Target, the putative two-component-system connector protein YcgZ from Mixta (possibly one domain of it): MMQQQRWTPEAGCKPVQPYAMADSTIPTRQETLGQVVEDILRAGQSVNRKAICSRLLVKLDGAAGTEMETHYHGLLALVLGRE

Starting binder, a nanobody (VHH) of 124 residues: QVQLVESGGSLVQPGGSLRLSCAASGRSLRQYSVGWFRQAPGKEREFVAAIDVYFGITNYADSAKGRFTLSRDNTKNTVYLQMNSLKPDDTAVYYCAAGDPTKVSPDESNYDYWGQGTQVTVSS

Structure prediction before any mutation:
Amino acid sequence: MMQQQRWTPEAGCKPVQPYAMADSTIPTRQETLGQVVEDILRAGQSVNRKAICSRLLVKLDGAAGTEMETHYHGLLALVLGRE
Amino acid sequence: QVQLVESGGSLVQPGGSLRLSCAASGRSLRQYSVGWFRQAPGKEREFVAAIDVYFGITNYADSAKGRFTLSRDNTKNTVYLQMNSLKPDDTAVYYCAAGDPTKVSPDESNYDYWGQGTQVTVSS
Repeated sequence: MMQQQRWTPEAGCKPVQPYAMADSTIPTRQETLGQVVEDILRAGQSVNRKAICSRLLVKLDGAAGTEMETHYHGLLALVLGRE
Repeated sequence: QVQLVESGGSLVQPGGSLRLSCAASGRSLRQYSVGWFRQAPGKEREFVAAIDVYFGITNYADSAKGRFTLSRDNTKNTVYLQMNSLKPDDTAVYYCAAGDPTKVSPDESNYDYWGQGTQVTVSS
């Protein structure tokens, strides 16, 4: 019910099925940043560089020793203008 | 919430060295910039040095450059201030503070959490 209600297929931008196989692919930078901004908005907080950076740093702590660590590190460098 | 406890303050002779520690509990200091401030008797609290804990970017006040060095130990959730070539003018209560991770700022308003301070006294 939940997935079916809010599910919006994209196929390439288009999906072929109502349920995509879960996998461990690294999200794009845009996908992660979009989720971070959504989380900030849902928490009733202002979207700004400090808020985005703080959430990425928390995600980094939880991703230590994983492939996601490099992904979050790169995003953090982008947000802080250190690329 | 992060809680900060400074330690390592003591009495030293001019020219001596001390290492101050800022140990944190509750959250990882990697989520913050950490600043050191000091307040001598009868003076305003002033900026000493700050570090972006994740990237290691530092900012030193002119009075600290060349004599003081910031470092960190993430396994102990601690930031250190190594103070060398101490002078009587360095006598103060030293505070660590954690705040906005996007700035290595000399501005106290960018720091949300403060320790209670540790006394450093430099005299003969």

The site on the target is mostly helical. Leu57, Val58, Leu60, Leu76 and Leu80 provide a hydrophobic surface along with Cys53, while Arg49, Lys50, Ser54, Asp61, His73 and the loop residue Arg82 supply polar groups. Numbering is sequential along each chain, with no antibody scheme applied. All structures and binding outcomes here are computed, and none rests on an experiment. Each mutant is compared with the parent sequence, meaning the best design up to that point.

The first mutant is S28H+D52M. In the binder, Ser28 of CDR1 only grazes target Asp61, and Asp52 of CDR2 forms a salt bridge with target Arg82. The pair of changes seems to help predicted binding greatly, and becomes the parent sequence. His28 rests against Asp61, Met52 brushes target Leu80, and binder Phe55 loses touch with Arg82. Fuller contact at 28 or a nonpolar side chain near Leu80 may outweigh the lost salt bridge, but the two cannot be separated.

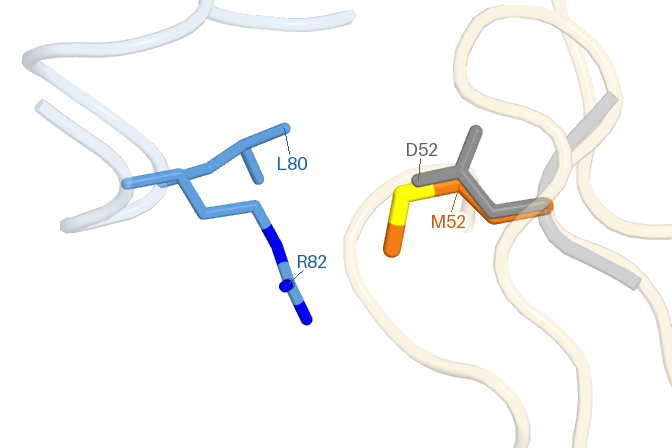
D52M beside target Leu80 and Arg82, with the old side chain in gray, the new one in orange and target residues in blue. Throughout, dashed lines are the polar contacts of just the one model drawn; some don't hold up in repeat predictions, and the text doesn't count them.

Q31T+T102V alters Gln31 in CDR1, which lies on target Leu57 and Val58 and hydrogen-bonds to Asp61, and Thr102 in CDR3, which touches target Arg49, Cys53 and Leu80. With these changes, the binder is predicted to bind much less tightly. No reliable complex emerges. Threonine may be too short to reach Asp61, and valine removes a hydroxyl while keeping the shape.

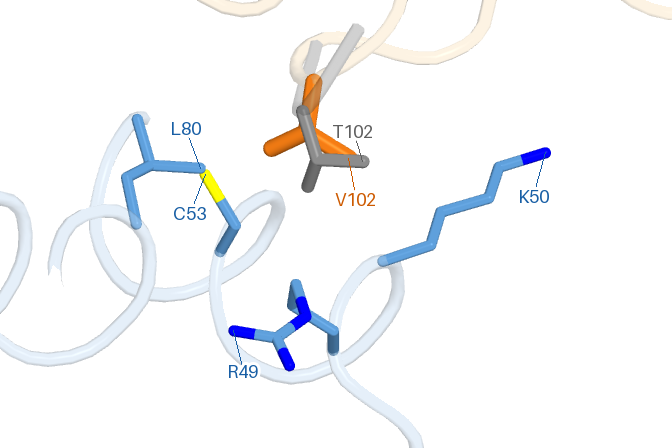
T102V with target Arg49, Lys50, Cys53 and Leu80.

Y54R+I57A lies within CDR2. Binder Tyr54 sits against target Leu57, Leu60, His73 and Leu76 and hydrogen-bonds to His73, while binder Ile57 leans on target Arg82. The computed effect on binding is a large decrease, and the binder's placement is uncertain. A charged arginine probably suits the leucine patch poorly, and alanine offers Arg82 little surface.

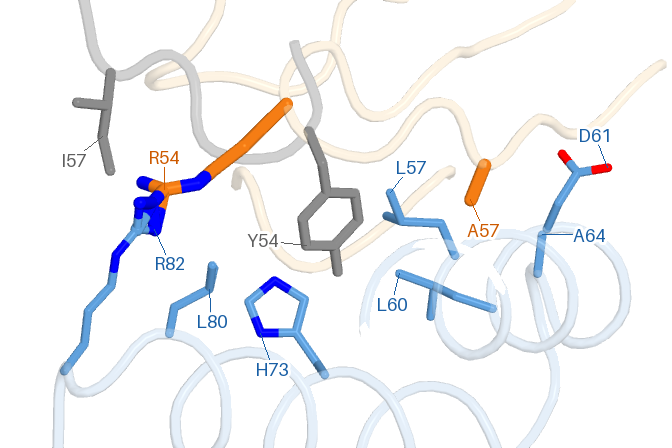
Y54R+I57A with target residues including Leu57, Leu60, His73 and Arg82.

Y54F+I57F puts phenylalanine at the same two binder positions, replacing the tyrosine bonded to target His73 and the isoleucine on target Arg82. Predicted binding after these changes is sharply reduced. Phe54 keeps Leu57, Leu60 and His73 but loses Leu76 and the hydrogen bond, while Phe57 still meets Arg82. This suggests that the tyrosine hydroxyl matters, although the larger side chain at 57 could share the blame.

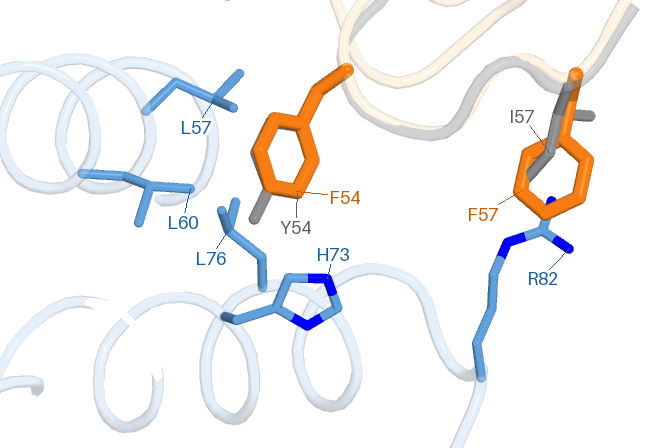
Y54F+I57F with target Leu57, Leu60, His73, Leu76 and Arg82.

H28S+Q31T shortens two CDR1 residues that contact target Asp61, His28 by packing and Gln31 by a hydrogen bond. Under this pair, the modelled affinity moves far downward. Ser28 hardly reaches Asp61, and Thr31 keeps target Leu57 and Val58 without the hydrogen bond. Binder Tyr54 also loses its bond to target His73, so a looser hold on Asp61 may disturb the neighboring loop.

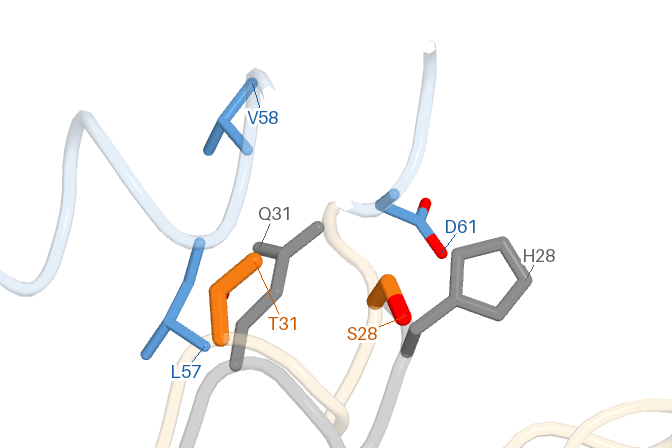
H28S+Q31T with target Leu57, Val58 and Asp61.

D100S+T102L alters CDR3, where Asp100 lies against target Lys50 and Thr102 against target Arg49, Cys53 and Leu80. The changes seem to hurt predicted binding badly, leaving no dependable binding geometry. Serine gives up a negative charge beside a basic patch, and leucine may be too bulky for the threonine's place.

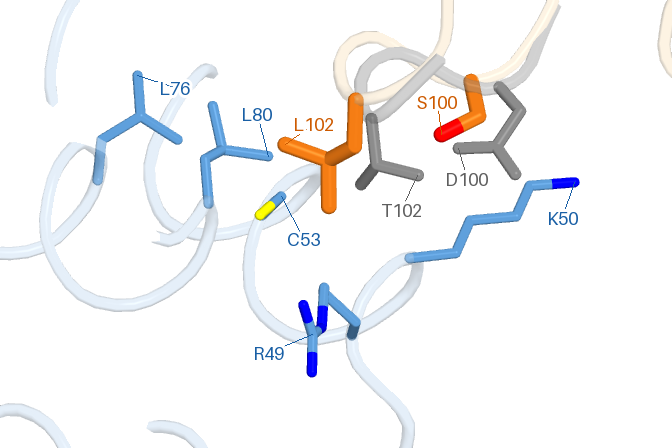
D100S+T102L laid onto the parent's pose, with target Arg49, Lys50, Cys53, Leu76 and Leu80.

M52F+F55E changes Met52, in light contact with target Leu80, and Phe55, which covers target His73, Leu76 and Leu80. With these CDR2 changes, the binder is expected to bind more tightly, and the mutant becomes the parent sequence. Phe52 settles on target Leu57 and Leu80, and Glu55 forms a salt bridge with target Arg82. Binder Tyr54 gains Leu80, while binder Ile57 slips away from Arg82 and Thr102 from Leu80. In effect, the ring and the acid of the starting loop have traded places, which plausibly covers the leucines while also pairing the arginine.

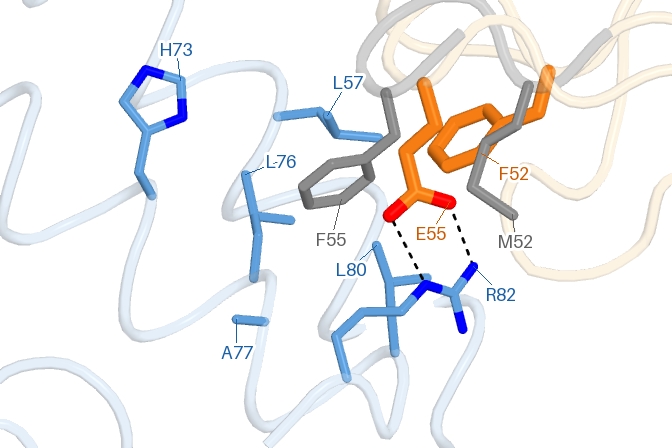
M52F+F55E with target Leu57, His73, Leu76, Ala77, Leu80 and Arg82.

D100N+P101V replaces binder Asp100, next to target Lys50, and Pro101, which rests on target Cys53 and Leu57. The predicted shift in binding is a steep decrease, with no trustworthy pose. Asparagine keeps the aspartate's size but not its charge, and valine frees a backbone that proline restrains. Either could unsettle CDR3.

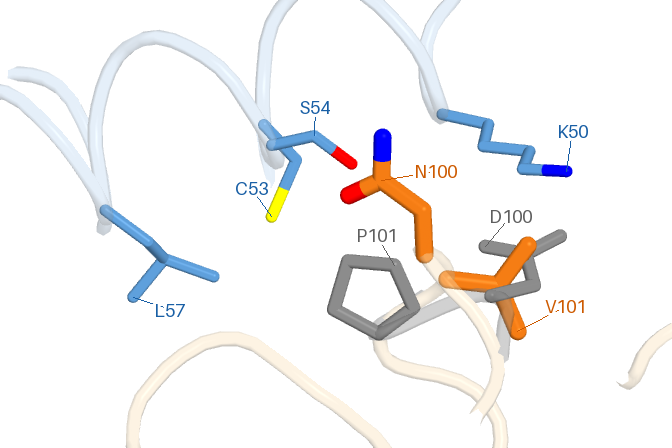
D100N+P101V laid onto the parent's pose, with target Lys50, Cys53, Ser54 and Leu57.

P101L+T102G changes the same proline on target Cys53 and Leu57, together with Thr102, now touching target Arg49 and Cys53. Computed binding after these changes is greatly reduced. Leu101 spreads over target Lys50, Cys53, Ser54 and Leu57, but Gly102 makes no lasting contact. The salt bridge to Lys50 passes from binder Asp112 to Asp100, and binder Glu55 gains target Leu80. Losing a proline and adding a glycine probably makes the loop too flexible for the added contacts to compensate.

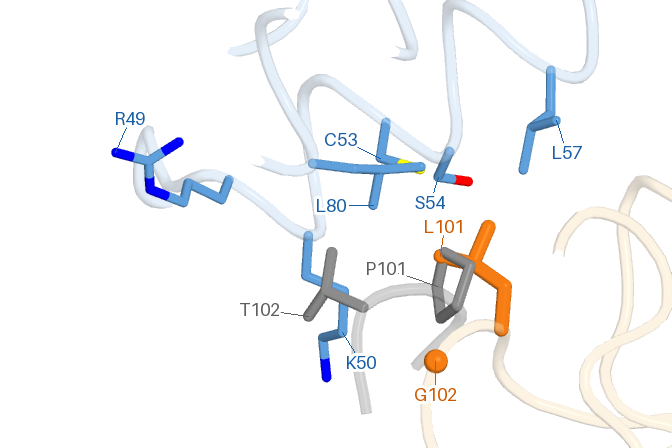
P101L+T102G with target Arg49, Lys50, Cys53, Ser54, Leu57 and Leu80.

D100E+T102Y enlarges binder Asp100, beside target Lys50, and Thr102, on target Arg49 and Cys53. Under these changes, the predicted affinity moves steeply downward. Glu100 forms a salt bridge with Lys50, but binder Asp112 loses its own. Tyr102 touches Arg49 and Leu80, and neither it nor Pro101 holds Cys53. Binder Gln31, Glu55 and Pro101 add contacts with target Asp61, Leu80 and Ser54, respectively. The larger side chains may push CDR3 off Cys53, and the new salt bridge merely replaces an old one.

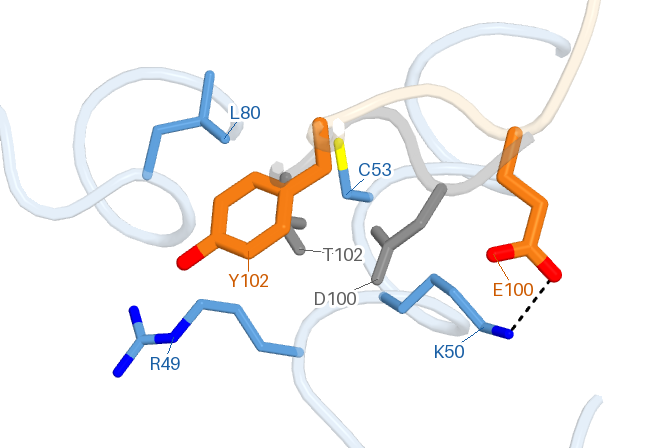
D100E+T102Y with target Arg49, Lys50, Cys53 and Leu80.

I57W+D112W puts tryptophan in place of binder Ile57, which now only skims target Arg82, and Asp112 of CDR3, which is paired with target Lys50. The changes seem to hurt considerably in the prediction, and the binder finds no well-defined position. Tryptophan cannot supply the salt bridge, and either large ring may be hard to accommodate.

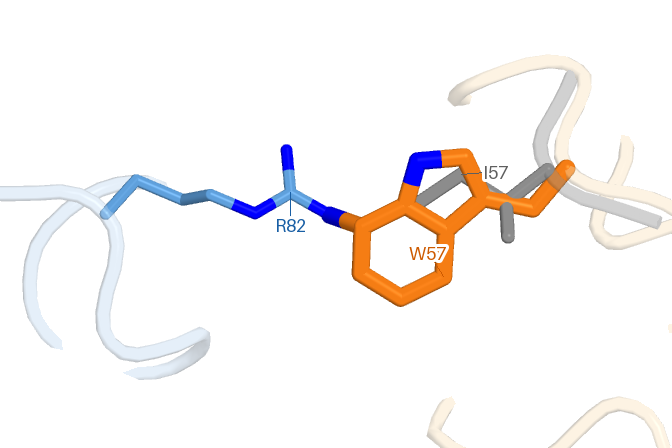
I57W beside target Arg82.

R30L+Q31H changes two CDR1 partners of target Asp61. Arg30 forms a salt bridge with it, and Gln31 hydrogen-bonds to it while lying on target Leu57 and Val58. With this pair, the binder appears in the model to bind far less tightly, and the complex is poorly defined. Leucine cannot pair with the acid, and histidine may not reproduce glutamine's hydrogen-bond geometry.

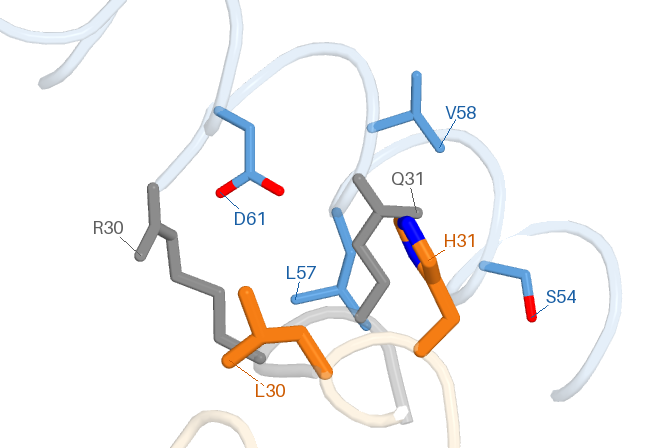
R30L+Q31H with target Ser54, Leu57, Val58 and Asp61.

D100Y+D112I replaces both binder aspartates that face target Lys50, the first packing against it and the second forming a salt bridge. The computed result is a large decrease in binding, with no credible arrangement of the two chains. Removing both acids likely leaves the lysine without a charge partner.

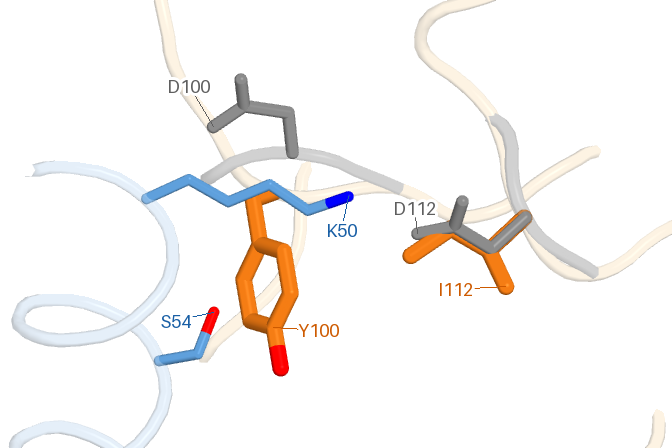
D100Y+D112I laid onto the parent's pose, with target Lys50 and Ser54.

Y32F+S33T changes binder Tyr32 and Ser33 in the CDR1 region, neither of which keeps a contact with the target. Predicted binding after these changes is improved, and the mutant becomes the parent sequence. Phe32 and Thr33 also make no persistent target contact, so the interface does not explain the gain. Better support of the binding loops is one possibility.

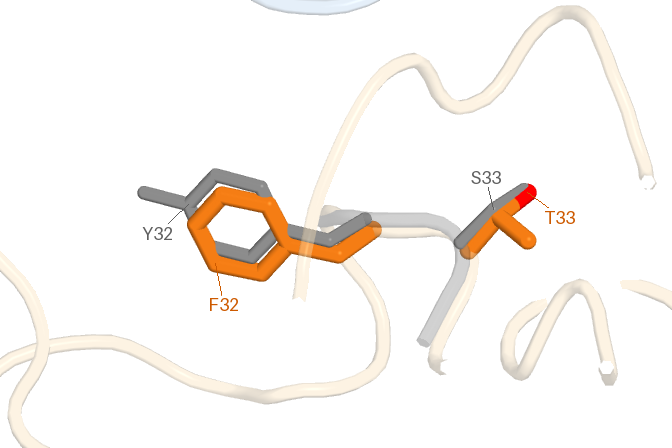
Y32F+S33T, with no target residue close enough to be drawn.

F52P+T102E replaces binder Phe52, on target Leu57 and Leu80, and Thr102, on target Arg49 and Cys53. Under these changes, the expected affinity moves well downward, and no convincing complex forms. Proline removes the aromatic cover and may distort CDR2. Glutamate looks like a charge match for Arg49, but may be too long or too polar beside Cys53.

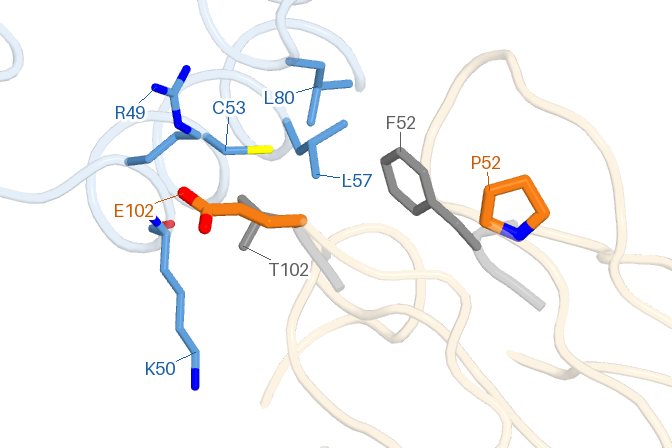
F52P+T102E with target Arg49, Lys50, Cys53, Leu57 and Leu80.

F52I+T102K alters the same two binder residues, the ring on target Leu57 and Leu80 and the threonine on target Arg49 and Cys53. The changes seem to hurt modelled binding severely, and the pose is again unresolved. Isoleucine may not span both leucines, and lysine brings a positive charge close to target Arg49 and Lys50.

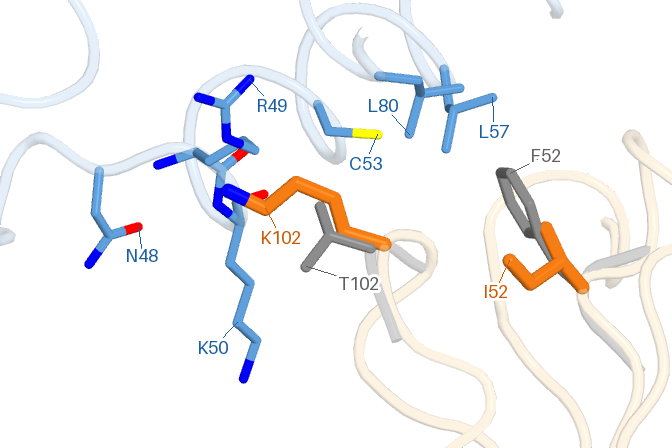
F52I+T102K laid onto the parent's pose, with target residues including Arg49, Lys50, Cys53, Leu57 and Leu80.

The best design overall is the Y32F+S33T mutant, which carries S28H+Y32F+S33T+D52F+F55E relative to the start. It is predicted to bind far better than the starting binder, with a confidently modelled interface.

Final binder: QVQLVESGGSLVQPGGSLRLSCAASGRHLRQFTVGWFRQAPGKEREFVAAIFVYEGITNYADSAKGRFTLSRDNTKNTVYLQMNSLKPDDTAVYYCAAGDPTKVSPDESNYDYWGQGTQVTVSS

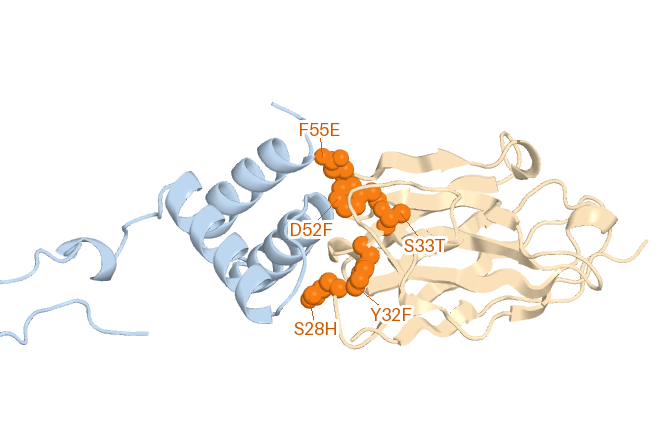
The whole final complex, with the target in pale blue, the binder in pale orange and side chains that differ from the start as orange spheres.

Against this target, the predictions favor aromatic cover on the leucines, flanked by matched polar groups. Binder Phe52 covers target Leu57 and Leu80, and Tyr54 spans Leu57, Leu60, Leu76 and Leu80 while hydrogen-bonding to His73. At the edges, target Asp61 is best served by binder His28, Arg30 and Gln31, target Arg82 by Glu55, and target Lys50 by Asp100 and Asp112. Target Cys53 appears to suit the compact binder pair Pro101 and Thr102. Binder Phe32 and Thr33 are favored together without any steady target contact.

Because every mutant carries two changes, these preferences are inferences about single positions. The predictions argue against removing the tyrosine hydroxyl at binder position 54, weakening the polar contacts to target Asp61, stripping the acids that face target Lys50, and loosening or enlarging the CDR3 tip. Every mutant that replaces binder Thr102, whether with a smaller, larger, nonpolar or charged residue, is predicted to bind much worse.